Mutating a nanobody against a Butyrivibrio DUF5104 protein

The target is a DUF5104 domain-containing protein from Butyrivibrio sp. INlla14: MDYDLYADVVIDQLIEIINARDAQKLSDCFTKEKSEENITKCNAGEILDFIEGEVLDYERVTDRIRKSNGGLFSNQYAIFFVRVYDIKTTQNEYRICYNYCYCNGDPDKEGMVSLGVSTLEDYDKGAVLYYGIPGLYISTCDNANDIEEIKTNYGEKFDNGELVPLEN

The starting nanobody, numbered sequentially along the chain: QVQLVESGGGLVQPRGSLRLSCAASGFTPLIIYTSWYRQAPGKEREMVSTITYNSKNINYSDSVKGRFTISRDNAKNTVYLHMNSLKPEDTAVYYCNALANSQNPWGQGTQVTVSS

Computed backbone of the complex, before any changes:
């Protein structure tokens, strides 16, 4: 599997969805199971309203790939594409962090499992972006403690039990 | 579920041209790539061409390179196969297939027949 090609397709499709303001399409990117549990009570429309303007450019900040197996004697596996991008719009600059799961043999588990967004200004002031928060969330410097609490309490709920926070 | 429907097949003379369409409908998760395959009578299904959702990666089998062109229109959720300089050996049922959120749906196929 060409992981860079896969990641490039994912980010380009997300940018298209953001610029089209298509909340249903954004929601449809998520897995069918519990990744949209909405622990932060944020929905796709709120993400799209938070990102103002038209996306003009993006830059990849970090990339990470994690693997989990279904066991020693299983061909089932999952690959998590954890990516952080800075996006520039006509109105502002944002940092997004997503976690996308490719899961061989279980289509219900494949898809976006986490998508967080902050303005770059709030991120510089201590907003928290963490790929292990299931569903959608908006992070600000005002809710950083709430995000940290979710990270602490929920961080081992993903399938392989391996949640790695962003460095900050 | 993603459903794929091919259209545009038919009977065409050698050196003729044809455009196949693969329209996606239903639940539309992230689409990574879409491919055309073909299967002639008595032969195995073979890859013809592949295009990623962002159109930045396109591949062709050696047997069609230079004659066929794959393209996509994401506003219509449709992938096209423009077939030029058709030969009798291009006669086959053409299938589209997609990788979309761990699903690998296939269409039902469209017949292309090249004869004089």
């Amino acid at each position: 599997m060409d992981y860079d090609l896969y990641a490039d397709v994912v980010i380009d499709q997300l940018i298209e969805i953001i610029n089209a303001r298509d909340a249903q399409k954004l929601s449809d990117c998520f897995t069918k199971e519990k990744s949209e549990e909405n622990i932060t009570k944020c929905n796709a429309g709120e993400i799209l309203d938070f990102i103002e303007g038209e996306v003009l450019d993006y830059e990849r900040v970090t990339d990470r790939i994690r693997k989990s197996n279904g066991g020693l004697f299983s061909n089932q596996y999952a690959i998590f594409f954890v990516r952080v991008y800075d996006i520039k719009t006509t109105q502002n600059e944002y940092r997004i962090c997503y976690n996308y799961c490719y899961c061989n043999g279980d289509p219900d588990k494949e898809g976006m499992v986490s998508l967080g967004v902050s303005t770059l200004e709030d991120y510089d002031k201590g907003a928290v972006l963490y790929y292990g928060i299931p569903g959608l969330y908006i992070s600000t410097c005002d809710n950083a403690n709430d995000i940290e609490e979710i990270k602490t309490n929920y961080g081992e709920k993903f399938d392989n039990g391996e949640l790695v926070p962003l460095e900050n | 579920q993603v459903q794929l429907v091919e259209s545009g097949g038919g009977l065409v003379q050698p050196r003729g041209s044809l455009r196949l369409s693969c329209a996606a409908s239903g639940f539309t998760p992230l689409i990574i790539y879409t491919s055309w395959y073909r299967q002639a009578p008595g032969k195995e299904r073979e890859m013809v061409s592949t295009i990623t959702y962002n159109s930045k990666n396109i591949n062709y089998s050696d047997s069609v390179k230079g004659r066929f062109t794959i393209s996509r229109d994401n506003a219509k959720n449709t992938v096209y196969l423009h077939m030029n300089s058709l030969k009798p050996e291009d006669t086959a049922v053409y299938y589209c297939n997609a990788l979309a959120n761990s699903q690998n749906p296939w269409g039902q196929g469209t017949q292309v027949t090249v004869s004089s």

All structures and binding outcomes here are computed predictions, not measurements.

The first variant combines I31R, Y53Q and N57S, and predicted binding is sharply reduced. In the starting design, the baseline for now, the binder's Ile31 makes a backbone hydrogen bond to target Gln13, Tyr53 lies against target Gln13 and hydrogen-bonds to Glu16, and Asn57 rests on target Leu5. The variant has no reliable bound pose, and no single mutation can be blamed.

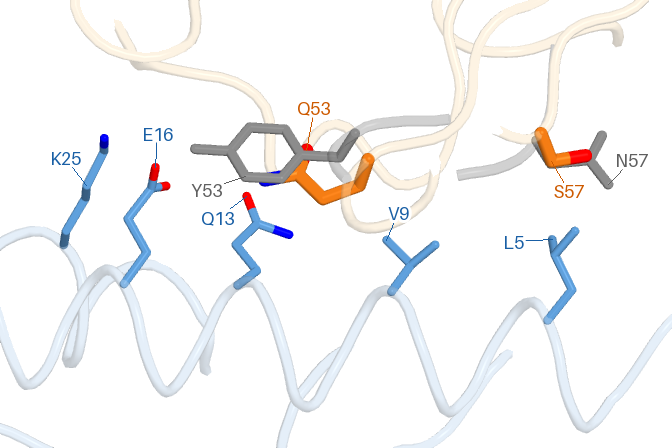
Y53Q and N57S overlaid on the earlier pose near target Leu5, Gln13 and Glu16, with old side chains gray, new ones orange and target residues blue. Here and below, any dashes link polar atoms that lie close in one sampled model; only those that persist from model to model count as bonds in the text.

With P29N, I32L and L99K, predicted binding is improved. In CDR3, Leu99 lay against target Tyr6, whereas Lys99 forms a salt bridge with target Glu110. In CDR1, Leu32 keeps isoleucine's contact with target Tyr6 and adds Tyr100, while position 29 still only grazes the surface. The charge pair and the extra aromatic contact could both help. All three mutations enter the baseline.

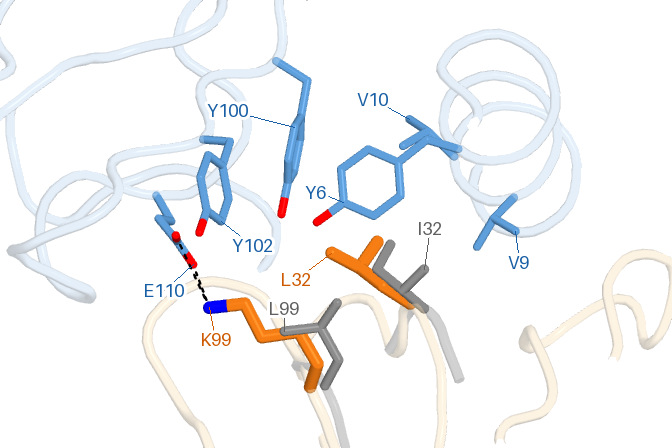
I32L and L99K with target Tyr6, Tyr100 and Glu110.

L32Q alone is strongly disfavored by the calculation. Leu32 was packed against target Tyr6 and Tyr100, and with glutamine the model finds no convincing complex. A polar amide is probably a poor substitute for hydrocarbon against these rings.

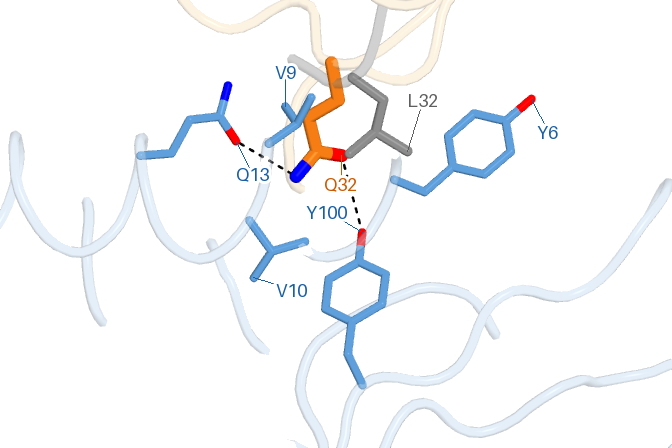
L32Q beside target Tyr6, Val9 and Tyr100.

Combining N54D, N57G and N101K greatly reduces predicted binding. The binder's Asn54 had hydrogen-bonded to target Asp12, Asn57 had touched Leu5, and Asn101 had sat among target Cys29, Tyr100 and Gly111, bonding to the Cys29 backbone. No dependable pose remains. Placing one aspartate beside another could cause repulsion, though the other mutations may matter as much.

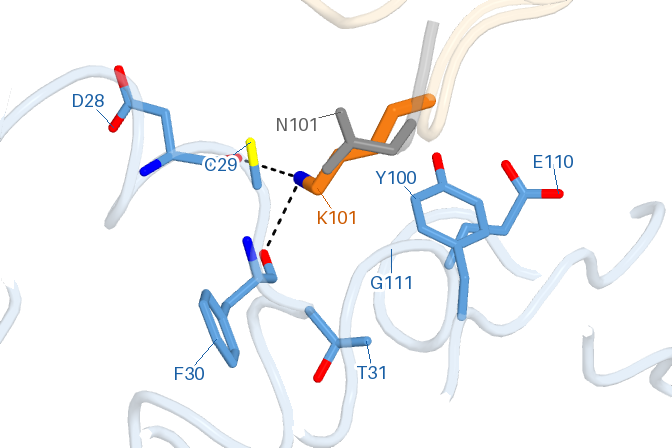
N101K near target Cys29, Tyr100 and Gly111.

Next comes L30Y, and predicted binding falls steeply. The binder's Leu30 nestles among target Val10, Gln13, Cys29 and Tyr100, but the tyrosine variant cannot be placed with confidence. This largely nonpolar site may not suit a bulky ring tipped with a hydroxyl.

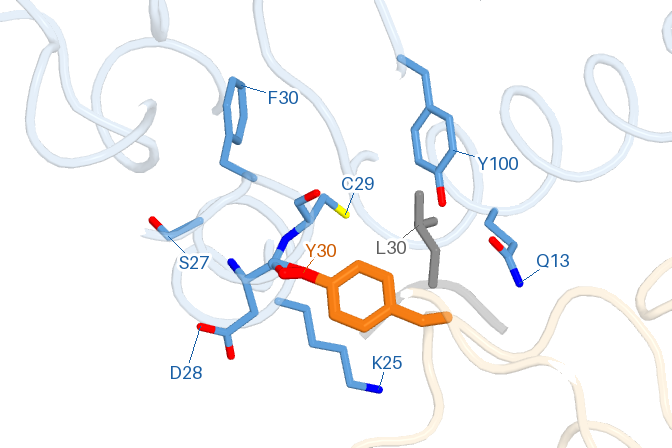
L30Y near target Gln13, Cys29 and Tyr100.

The calculation favors S102G. Serine at this CDR3 position leaned on target Pro107, while glycine makes a backbone hydrogen bond to target Glu110. Glycine's flexibility may let the loop bring its main chain into a better position. Gly102 joins the baseline.

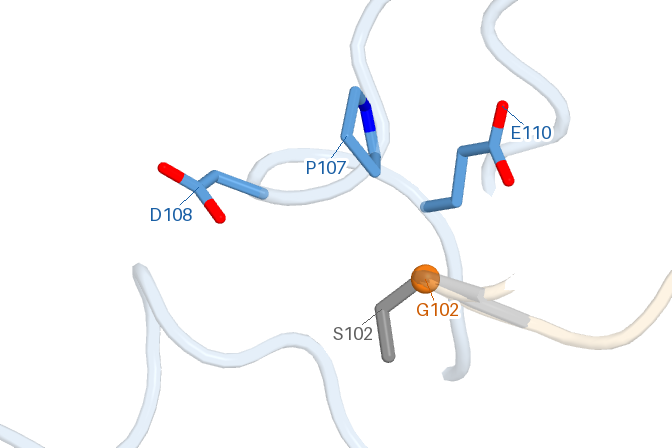
S102G with target Pro107, Asp108 and Glu110.

Pairing L32V with N101P reduces predicted binding. The binder's Leu32, which now contacts target Tyr100 and Tyr102, becomes a shorter valine that meets Tyr6 and Val9 instead. Pro101 touches target Glu110 but gives up asparagine's hydrogen bond to the Asp28 backbone and its packing on Tyr100 and Gly111. The binder's Leu30 also leaves target Tyr100, so a retreat from that ring is a plausible cause.

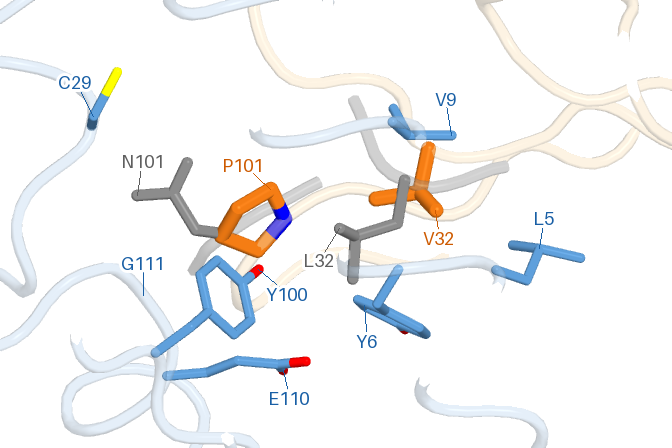
L32V and N101P among target Tyr6, Val9, Tyr100 and Glu110.

I31N leaves predicted binding essentially unchanged. Both residues hydrogen-bond to target Gln13 through their backbone, which probably explains why a nonpolar side chain can become a polar one here at little cost. The baseline keeps Ile31.

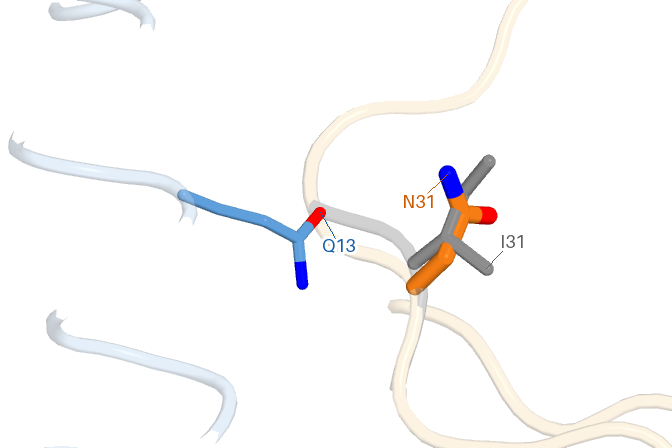
I31N next to target Gln13.

The calculation is also about indifferent to T28F. The binder's Thr28 rests on target Asp28, whereas phenylalanine finds no consistent partner. That contact appears to contribute little, and the mutation is not carried forward.

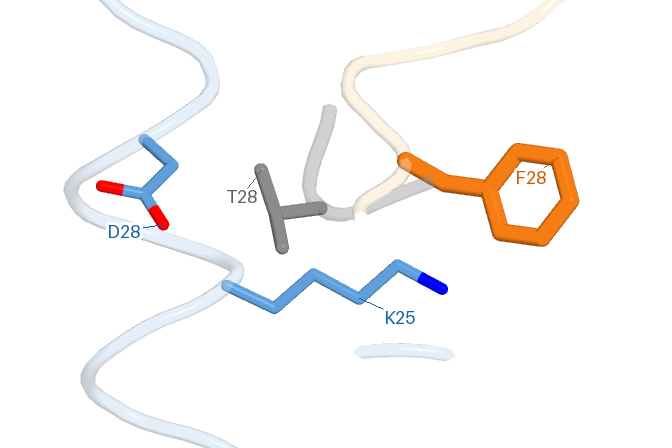
T28F near target Lys25 and Asp28.

L32I together with Y53V is disfavored. Like valine before it, isoleucine at 32 contacts target Tyr6 and Val9 in place of Tyr100 and Tyr102. In CDR2, Val53 still touches target Gln13 but has neither the reach nor the hydroxyl to bond with Glu16. Either loss could account for the result.

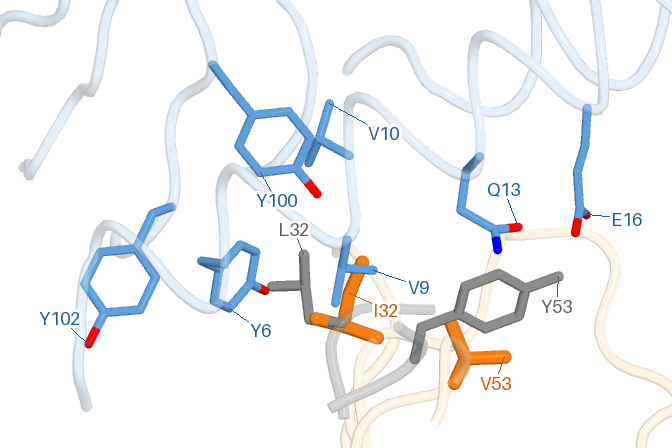
L32I and Y53V with target Tyr6, Val9, Gln13, Glu16, Tyr100 and Tyr102.

With K56R and N101G, predicted binding is greatly improved. In CDR2, Lys56 only brushed target Asp12 and Tyr58, but Arg56 forms salt bridges with Asp8 and Asp12 and a hydrogen bond to Tyr58. Its broad guanidinium group suits several partners at once. Gly101 trades asparagine's contacts for a backbone hydrogen bond to target Tyr100. Meanwhile the binder's Lys99 gains a bond to the target Tyr102 backbone, and Leu30 shifts from target Tyr100 to Met112. The two mutations share the credit, and both go into the baseline.

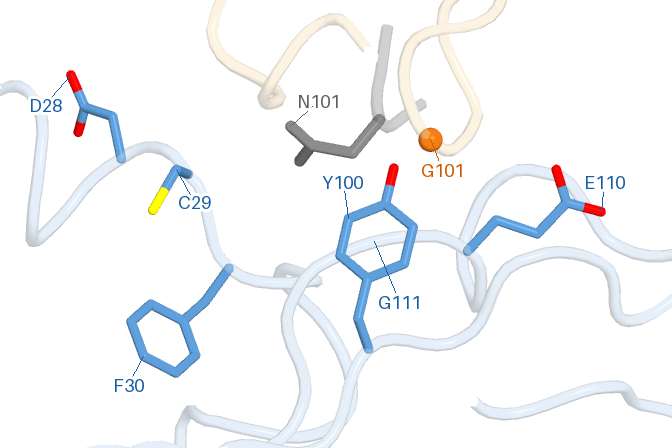
N101G near target Asp28, Tyr100 and Gly111.

A variant carrying N29S, L30F and A100S has reduced predicted binding. Binder positions 29 and 100 make only glancing contact before and after. Phe30 keeps leucine's partners, target Gln13, Cys29 and Met112, and adds Val10, Leu14, Ile17 and Tyr100. Yet the binder's Asn54 no longer packs on target Val9 or Asp12, and Arg56 loses its bridge to Asp8. The larger ring may fill its own site at the price of displacing CDR2.

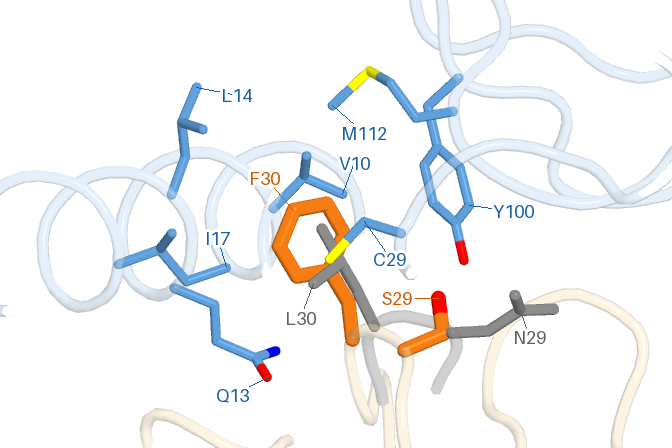
L30F and N29S with target Val10, Leu14, Ile17, Cys29 and Met112.

T52E, N54V and N57V together are heavily disfavored. These CDR2 positions line a target helix, with Thr52 on Tyr6 and Val9, Asn54 on Val9 and Asp12, and Asn57 on Leu5. The variant yields no trustworthy pose. Glutamate would bring a charge to a nonpolar patch, and valine's side chain cannot replace the hydrogen bond to target Asp12, so there is more than one likely cause.

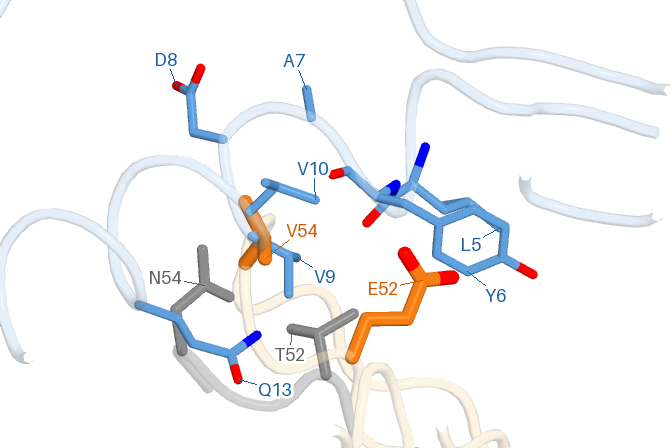
T52E and N54V overlaid on the earlier pose near target Tyr6, Asp8 and Val9.

Predicted binding drops a long way with L32S, Y53N and N57S, and the model settles on no clear pose. All three side chains shrink, putting at risk Leu32's packing on target Val9, Tyr100 and Tyr102, Tyr53's bond to target Glu16, and Asn57's contact with target Leu5. The result fits the earlier loss with a polar residue at 32, without isolating it.

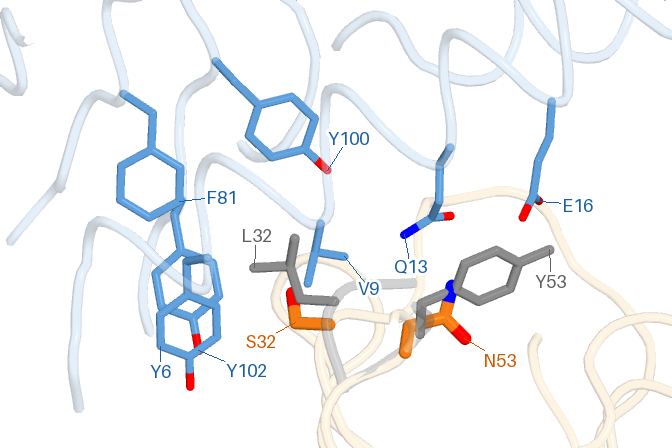
L32S and Y53N near target Val9, Gln13, Glu16, Tyr100 and Tyr102.

The calculation strongly disfavors I31L, N54L and K99H in combination. Leu31 keeps the backbone bond to target Gln13, but Leu54 touches Asp12 without hydrogen-bonding to it. Histidine at 99, shorter than lysine and mostly neutral, replaces the salt bridge to target Glu110 with a hydrogen bond and loses the bond to the Tyr102 backbone. The binder's Arg56 also lets go of target Asp8. This thinning of polar contacts probably explains the drop.

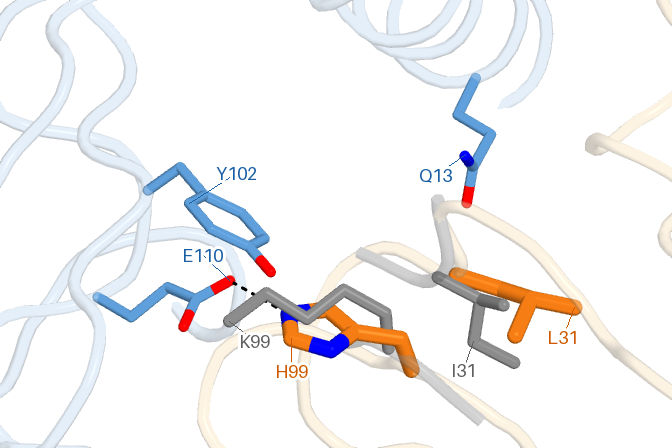
I31L and K99H with target Gln13, Tyr102 and Glu110.

L30K on its own sharply reduces predicted binding. Leucine sat against target Gln13, Cys29 and Met112, and with lysine no bound arrangement is convincing. Burying a charge in this mostly hydrophobic site is likely to be costly.

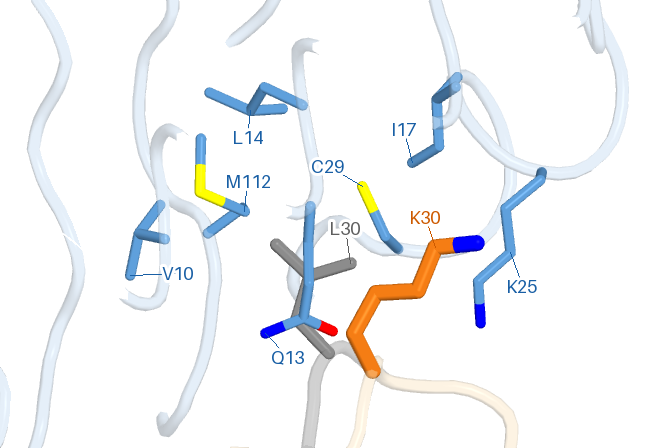
L30K overlaid on the earlier pose among target Gln13, Cys29 and Met112.

For I31F, Y53F and N57T, predicted binding is much reduced. Phe31 retains the backbone bond to target Gln13, and Thr57 still meets Leu5. Phe53 stays against target Gln13 but, lacking a hydroxyl, loses the hydrogen bond to Glu16, while the binder's Leu30 moves from target Met112 toward Val10 and Tyr100. The missing bond is a suspect, although these modest changes do not fully explain so large a fall.

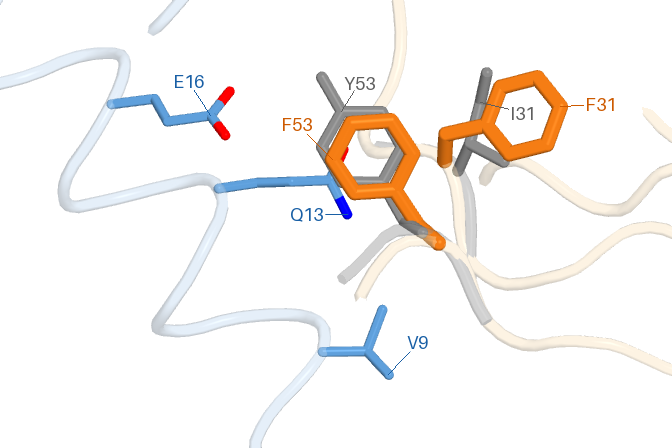
I31F and Y53F near target Val9, Gln13 and Glu16.

The best design overall carries P29N, I32L, K56R, L99K, N101G and S102G. It has a confidently modelled interface, and its predicted binding is greatly improved over the start.

Its sequence is: QVQLVESGGGLVQPRGSLRLSCAASGFTNLILYTSWYRQAPGKEREMVSTITYNSRNINYSDSVKGRFTISRDNAKNTVYLHMNSLKPEDTAVYYCNAKAGGQNPWGQGTQVTVSS

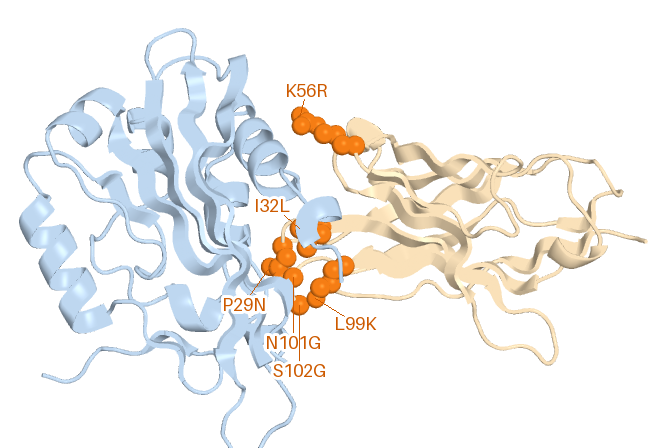
The final complex, with the target pale blue, the binder pale orange and side chains that differ from the start as orange spheres.

Against this target, the predictions favor a hydrophobic center in CDR1 with polar contacts on either side. Leucine is preferred at binder position 30, against target Gln13, Cys29 and Met112, and at 32, against target Val9, Tyr100 and Tyr102. Tyrosine or lysine at 30 and glutamine at 32 are each strongly disfavored alone. Phenylalanine at 30 and valine or isoleucine at 32 also fare worse, though only in company with other mutations.

The target's acidic residues appear to want positive charges and hydrogen-bond donors from the binder: Arg56 for Asp8 and Asp12, Lys99 for Glu110, Asn54 for Asp12 and Tyr53 for Glu16. Thr52 and Asn57 cover the nonpolar patch at target Leu5, Tyr6 and Val9. This evidence comes from combined mutations, but it argues against removing those donors or adding acids to CDR2. In CDR3, the calculation favors glycine at 102 and, alongside Arg56, at 101, where the backbone bonds to target Tyr100. Binder positions 28 and 31 look more forgiving, each tolerating a single substitution with little change in predicted binding.